The target is the Cdk-activating kinase assembly factor MAT1 centre domain-containing protein from Eubacteriales.

Target sequence: MCLKQKGRETLQGNVIDSWEERLRLTLDHFRNENMADFRKNSEAYRRLVREEEEAYAKLDTLNLTEEQREIIEEAFEAQSAAEAEYATESYFCGIADCIRFLKYIEGPRGE

Starting antibody Fv, with its heavy chain (HC) and light chain (LC) each numbered sequentially: VH: EVQLVESGGGLVQPGGSLRLSCAASGFTFEYRTMNWVRQAPGKGLEWVGQIKKRADSYTTHYAESVKGRFTISRDDSKNSLYLQMNSLKTEDTAVYYCARDGKRPTQRLDYWGQGTTVTVSS VL: DIVMTQTPLSLSVTPGQPASISCKSSQSLVDYPEFNLLNWVLQKPGQSPQRLIYEASKRSSGVPDRFSGSGSGTDFTLKISRVEAEDVGVYYCMQVLDGGTFGQGTKLEIK

Computed backbone of the complex, before any changes:
Amino acid sequence: MCLKQKGRETLQGNVIDSWEERLRLTLDHFRNENMADFRKNSEAYRRLVREEEEAYAKLDTLNLTEEQREIIEEAFEAQSAAEAEYATESYFCGIADCIRFLKYIEGPRGE
Amino acid sequence: EVQLVESGGGLVQPGGSLRLSCAASGFTFEYRTMNWVRQAPGKGLEWVGQIKKRADSYTTHYAESVKGRFTISRDDSKNSLYLQMNSLKTEDTAVYYCARDGKRPTQRLDYWGQGTTVTVSS
Amino acid sequence: DIVMTQTPLSLSVTPGQPASISCKSSQSLVDYPEFNLLNWVLQKPGQSPQRLIYEASKRSSGVPDRFSGSGSGTDFTLKISRVEAEDVGVYYCMQVLDGGTFGQGTKLEIK
């Protein structure tokens, strides 16, 4: 069972003041550090990033107005925002699962 | 249309503090990394620092010339970027611009404000 | 820290003639997978700066095709094929690989 994401304790969009949000941002930092070598060294990941950028660059062939380009970029950012939230929650779920597994191994016999 | 409007500039004595604001409109502020850039009178441009978007965990980055003295923050609910400047020096005298990054890491500083003037003088 | 060096620092050009500005960085600006993280920025007299070129060679929206960027790694060039009166101003290169650093600027004047 994944850690439940507690609701944000703020009236501001980017609250860093709640202890829960600070914990999330701290763990995001650790995840990003741990994944740095993966991003640098994974050929599959590097290929997919290159393919993504090539697909994005095709927008230059469409002769878009500034307004149209802005709309498209906002849609990509909305997708990125959803993906970032998913990545954060998935990381917490992994931690929670690891903790539950360790407790199972350490049952009454394992203290 | 994208607009960025800086405010809060003024005259301050060395060692003083000042807080600049940048009001954003015409785009989803939460989705964009924001930057401060300054220009001393008769001099070139100097990047001051940035604050990443929510999706990048709001991380900040500063030029060495301001590290430890300046703090960049944002309030996405108010579409506002801030620069808190402490321990001001005469060499901090400049026009301060806020500037937005584009969607891609390669698309930095795609829109700029008009600037606000900070004068640090005895 | 990444140092950006522009040459020349001043240019005086007859209208209709080409202009070329060099920018060199103290370290490679190629980022994964193969992006050159170099911008060109123009500040016209009395105006706010505006981005001309991103990713070393891609024109921002509304930038005339007489502006072209080239180069990779540590050596970059901005070319104006036919200088016009409205091109007067100061041109900056900027590395965007690690935070940001501007070159000293190149002042373009009409002769």
């Amino acid at each position: 069972m994944c850690l439940k994401q507690k609701g944000r304790e703020t009236l501001q969009g980017n609250v860093i003041d709640s202890w829960e949000e600070r914990l999330r941002l701290t763990l995001d930092h650790f995840r990003n550090e741990n994944m740095a070598d993966f991003r640098k060294n994974s050929e599959a990941y590097r290929r997919l990033v290159r393919e993504e950028e090539e697909a994005y660059a095709k927008l230059d062939t469409l002769n878009l107005t500034e307004e149209q380009r802005e709309i498209i970029e906002e849609a990509f950012e909305a997708q990125s925002a959803a993906e970032a939230e998913y990545a954060t929650e998935s990381y917490f779920c992994g931690i929670a699962d690891c903790i539950r597994f360790l407790k199972y191994i350490e049952g009454p016999r394992g203290e | 249309e994208v607009q960025l409007v800086e405010s809060g500039g003024g005259l301050v004595q060395p060692g003083g503090s000042l807080r600049l604001s940048c009001a954003a409109s015409g785009f989803t502020f939460e989705y964009r990394t924001m930057n401060w850039v300054r220009q001393a009178p008769g001099k070139g441009l100097e990047w001051v620092g940035q604050i990443k978007k929510r999706a990048d965990s709001y991380t900040t980055h500063y030029a060495e010339s301001v590290k430890g003295r300046f703090t960049i923050s944002r309030d996405d609910s108010k579409n506002s970027l801030y620069l808190q400047m402490n321990s001001l020096k005469t060499e901090d005298t400049a026009v301060y611009y806020c500037a937005r990054d584009g969607k891609r890491p390669t698309q930095r500083l795609d829109y700029w404000g008009q600037g606000t003037t900070v004068t640090v003088s005895s | 820290d990444i140092v950006m060096t522009q040459t020349p620092l001043s240019l005086s050009v007859t209208p209709g003639q080409p202009a070329s500005i060099s920018c060199k960085s103290s370290q490679s600006l190629v980022d994964y997978p193969e992006f050159n993280l170099l911008n060109w920025v123009l500040q016209k007299p009395g105006q706010s700066p505006q981005r001309l070129i991103y990713e070393a060679s891609k024109r921002s929206s509304g930038v005339p095709d007489r502006f072209s960027g080239s180069g990779s790694g540590t050596d970059f060039t901005l070319k104006i094929s036919r200088v016009e009166a409205e091109d007067v101003g100061v041109y900056y290169c900027m590395q965007v690989l690690d935070g940001g650093t501007f070159g000293q600027g190149t002042k373009l004047e009409i002769k």

All structures and binding effects described here are computed predictions, not experimental findings.

Step 1. What is the predicted consequence of HC K53N for target engagement?

Result: Probably weaker engagement than the starting design, which remains the baseline. HC K53, in CDR-H2, forms a salt bridge with target E77. Asparagine is shorter and uncharged, so loss of that pairing is the likely cost, although the variant cannot be placed reliably on the target.

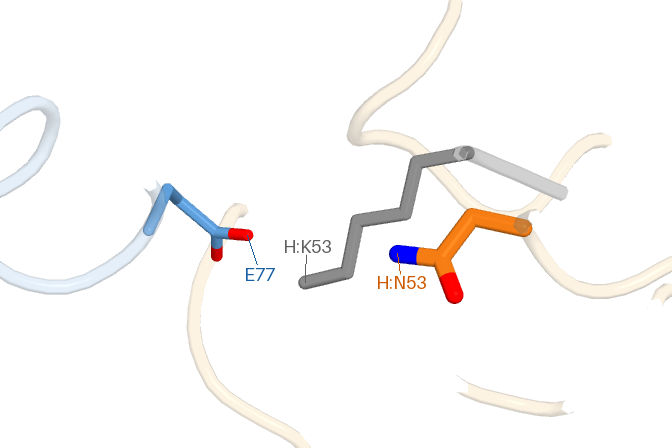
HC K53N beside target E77, with the old side chain in gray, the new one in orange and the target in blue. Only one of the repeated predictions is pictured each time, with dashes for its possible hydrogen bonds; a bond that most other predictions lack is treated as absent in the text.

Step 2. Is predicted binding enhanced by HC Y31E?

Result: No, greatly diminished, and the baseline stands. In CDR-H1, the tyrosine ring rests against target E77 and A78 on a helix. No dependable arrangement emerges for the variant, but glutamate presumably gives up that packing while bringing a negative charge to an acidic surface.

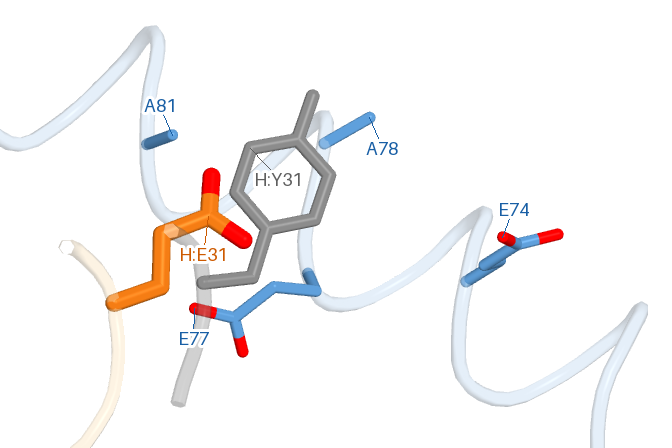
HC Y31E with target E74, E77, A78 and A81.

Step 3. Which tag fits HC T28N combined with HC R54D: better, worse or tie?

Result: Far worse in the prediction, so neither replacement is kept. In the baseline, HC T28 in CDR-H1 hydrogen bonds to target E74, and HC R54 in CDR-H2 forms salt bridges with target E21 and E85. Aspartate could repel both glutamates, and asparagine could disturb the hydrogen bonding. The variant's geometry is uncertain, and the two effects cannot be separated.

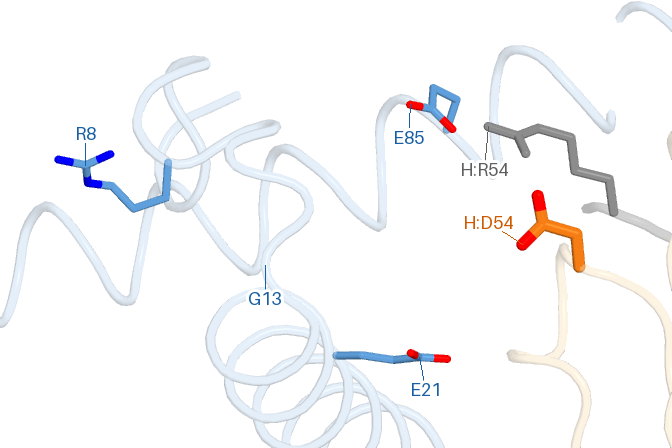
HC R54D with target R8, G13, E21 and E85.

Step 4. True or false: HC F27H strengthens predicted binding?

Result: False; predicted binding is essentially unchanged, and the baseline stays. This CDR-H1 phenylalanine only grazes target E70 and E74, and histidine just brushes E74. Elsewhere, HC D110 comes near the like-charged target E70, and HC R74 loses a backbone hydrogen bond to target N14. The tie suggests that a marginal position can accept a smaller, more polar ring.

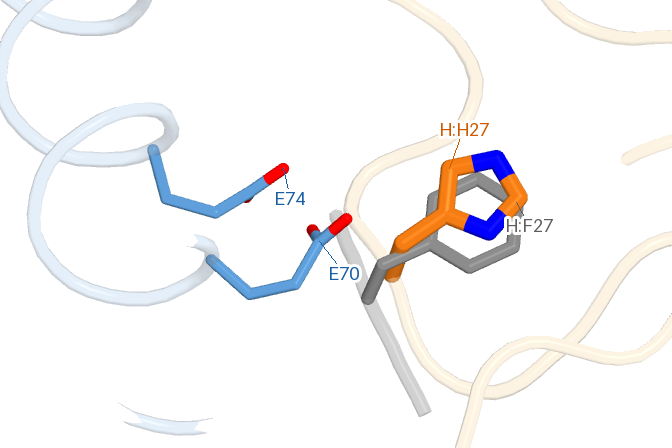
HC F27H with target E70 and E74.

Step 5. What is the predicted consequence of HC F27Y for target engagement?

Result: Probably stronger engagement, making this the new baseline. Tyrosine adds a hydroxyl to the ring, yet makes only glancing contact with target E74, so its own contacts do not explain the gain. Farther away, LC Y32 gains a hydrogen bond to the backbone of target R50 and LC K58 meets target D60, while the bond from HC R74 to target N14 disappears.

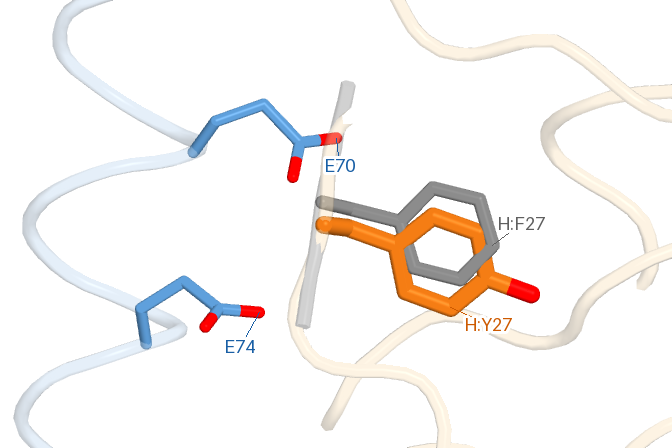
HC F27Y with target E70 and E74.

Step 6. Is predicted binding enhanced by HC I51N together with HC R54E?

Result: No, sharply diminished, and both CDR-H2 replacements are dropped. HC I51 scarcely reaches target Q12, whereas HC R54 pairs with target E21 and E85 despite lying near target R24. The variant has no trustworthy placement. Charge reversal at HC position 54 is a plausible cause, as in step 3, but it is not tested alone in either step, and losing a hydrophobic isoleucine might also unsettle the loop.

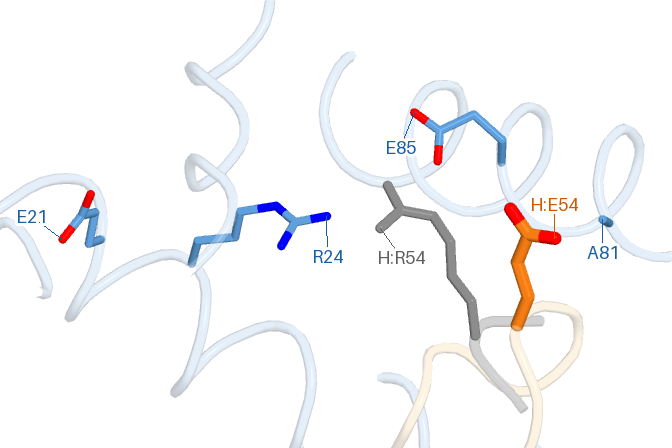
HC R54E with target E21, R24, A81 and E85.

Step 7. Which tag fits HC Y31R: better, worse or tie?

Result: Worse, by a large predicted margin, so the baseline keeps tyrosine. Its ring lies across target E74, E77, A78 and A81, while the arginine variant cannot be positioned with confidence. Since both a negative and a positive replacement fare badly, this site probably depends on a broad ring covering the small alanines and neighboring side chains. Nearby acids are not enough to make arginine suitable.

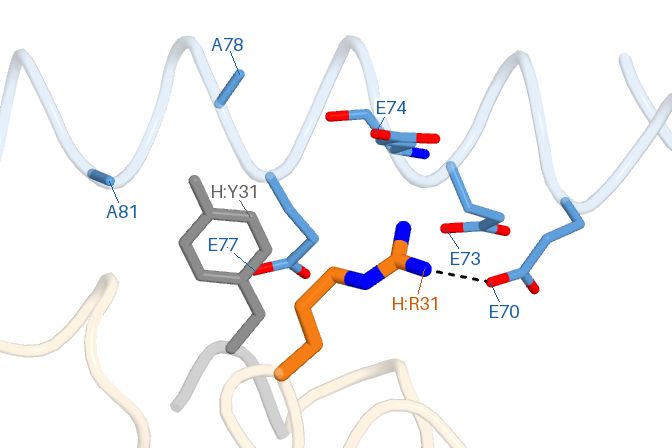
HC Y31R with target E70, E73, E74, E77, A78 and A81.

Step 8. True or false: HC K103P strengthens predicted binding?

Result: True, predicted binding improves, and proline joins the baseline. The CDR-H3 lysine lies against target Y56, E73 and E77, with a salt bridge to E77 and a hydrogen bond to S80. Proline gives up both polar links, keeps the packing and adds target F76. Its compact, nonpolar ring may suit this aromatic patch and stiffen the loop.

Among other shifts, LC E34 gains a salt bridge to target R50 and HC V2 meets target E70, while HC R32 loses its bridge to target E74 and LC Y32 lets go of target R50.

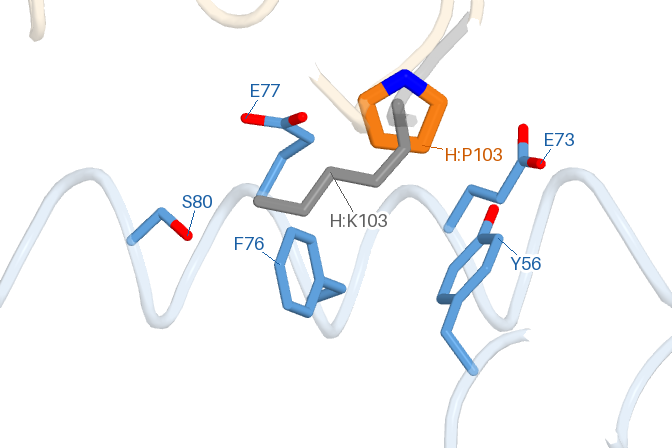
HC K103P with target Y56, E73, F76, E77 and S80.

Step 9. What is the predicted consequence of HC R104M for target engagement?

Result: Probably stronger engagement, and the replacement is carried forward. This CDR-H3 arginine sits against target E52, E53 and Y56, forming salt bridges with both glutamates. Methionine keeps those neighbors without the bridges and also reaches target F76. A flexible hydrophobic chain seems to be worth more here than charge pairing. A new salt bridge from HC R100 to target E73 and a hydrogen bond from HC S57 to target N32 may contribute.

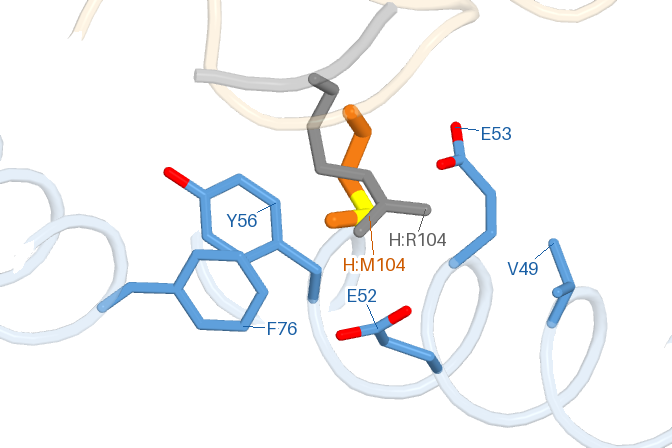
HC R104M with target V49, E52, E53, Y56 and F76.

Step 10. Is predicted binding enhanced by HC Y27F?

Result: No, essentially unaltered, and tyrosine stays in the baseline. Either ring only skims target E70 and E74. Undoing step 5 has no clear cost in this background, which suggests that the benefit of tyrosine depends on the rest of the design rather than on an essential bond from its hydroxyl.

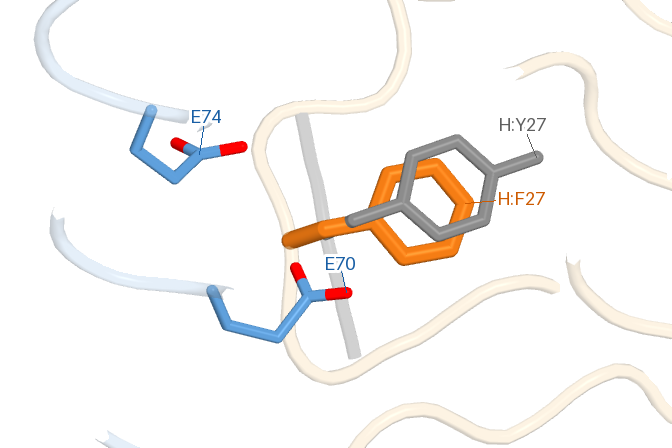
HC Y27F with target E70 and E74.

Step 11. Which tag fits HC Y111R combined with LC L37R: better, worse or tie?

Result: Better in the prediction, and both enter the baseline. At the end of CDR-H3, HC Y111 touches and hydrogen bonds to target E66; arginine instead forms a salt bridge with target E70. In CDR-L1, LC L37 has no consistent target partner, whereas arginine pairs with target E53. Both replacements bring long, positive side chains to acidic helix surfaces, a likely reason for the gain, but neither can be credited alone.

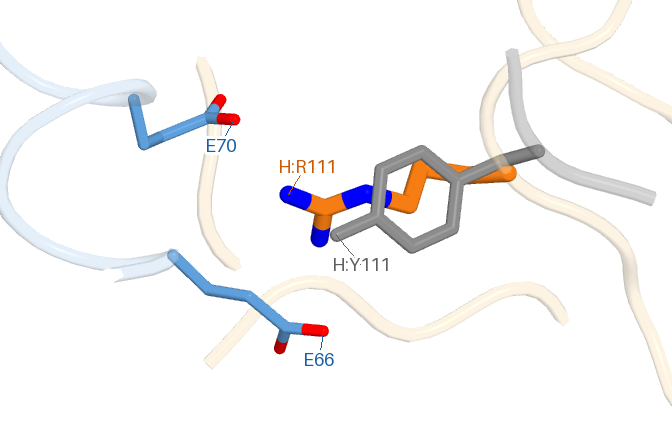
HC Y111R with target E66 and E70.

Step 12. True or false: HC M104R strengthens predicted binding?

Result: False; predicted binding gets weaker, so methionine stays. Arginine recovers its salt bridges with target E52 and E53 but loses contact with target F76. Elsewhere, HC R111 gains a bridge to target E66 and HC R100 loses one to target E73. The outcome agrees with step 9 and supports the inference that nonpolar packing matters more than charge at this position.

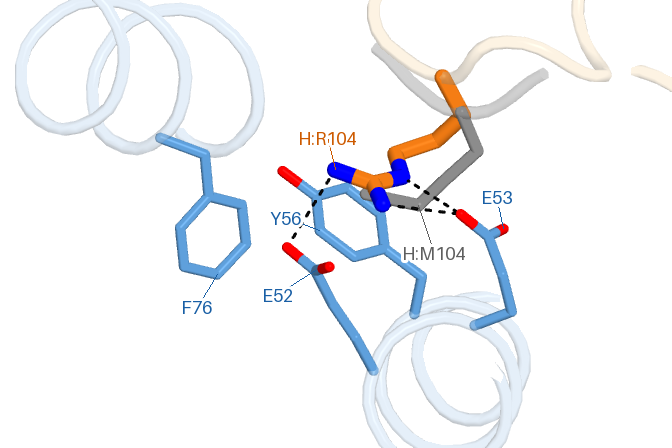
HC M104R with target E52, E53, Y56 and F76.

Step 13. What is the predicted consequence of HC P103V for target engagement?

Result: Probably weaker engagement, and the baseline retains proline. Valine touches the same target residues, Y56, E73, F76 and E77, so the local contacts do not explain the difference. Proline's restraint on the backbone may matter beyond its nonpolar character. Elsewhere, HC R32 loses packing against target E77 and LC Y54 against target A57, while LC P33 gains contact with target R50.

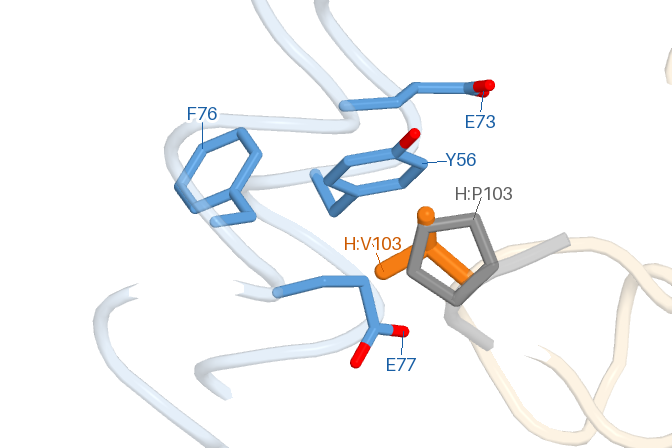
HC P103V with target Y56, E73, F76 and E77.

Step 14. Is predicted binding enhanced by HC R54K together with HC P103V?

Result: No, diminished, and neither is kept. Valine again has the same neighbors as proline. Lysine preserves the charge of HC R54 but loses the bridges to target E21 and E85 and finds no stable partner, perhaps because it lacks arginine's reach and broad charged tip. Valine alone is already unfavorable, so any additional cost from lysine is unclear.

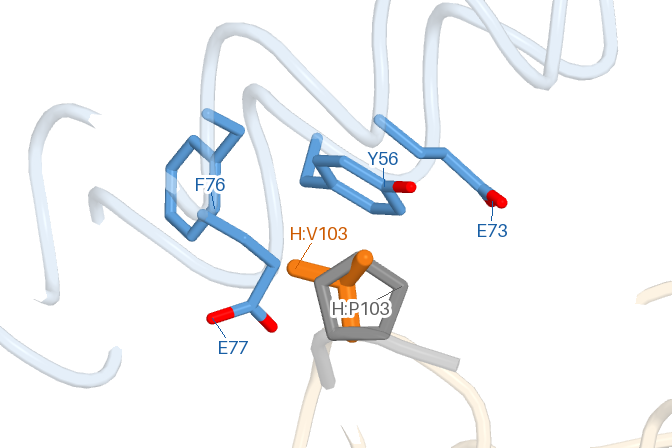
HC P103V, one of this step's replacements, with target Y56, E73, F76 and E77.

Which design is best overall?

It is the baseline from step 11, which carries HC F27Y, K103P, R104M and Y111R plus LC L37R. It is predicted to bind far better than the start, and its interface is modelled with confidence.

Final sequence: VH: EVQLVESGGGLVQPGGSLRLSCAASGYTFEYRTMNWVRQAPGKGLEWVGQIKKRADSYTTHYAESVKGRFTISRDDSKNSLYLQMNSLKTEDTAVYYCARDGPMPTQRLDRWGQGTTVTVSS VL: DIVMTQTPLSLSVTPGQPASISCKSSQSLVDYPEFNRLNWVLQKPGQSPQRLIYEASKRSSGVPDRFSGSGSGTDFTLKISRVEAEDVGVYYCMQVLDGGTFGQGTKLEIK

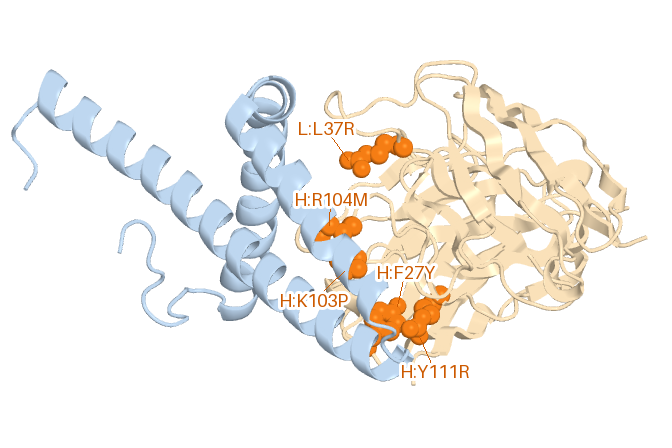
The whole final complex, with the target in pale blue, the binder in pale orange and the side chains that differ from the start as orange spheres.

What does this target want from a binder?

The predictions favor positive side chains aimed at its helical glutamates: HC R32 and R100 at target E70 and E73, HC K53 at target E77, and HC R54 at target E21 and E85. HC R111 and LC R37, favored as a pair, extend this pattern to target E70 and E53.

They also favor packing over charge at particular sites: tyrosine at HC 31 over target A78 and A81, and rigid proline at HC 103 with hydrophobic methionine at HC 104 against target Y56 and F76. At HC 27, tyrosine and phenylalanine perform alike once those two CDR-H3 residues are present.

The predictions argue against either charge at HC 31, asparagine at HC 53, lysine or valine at HC 103, and arginine at HC 104. Acidic residues at HC 54 also look best avoided, although that evidence comes only from paired replacements.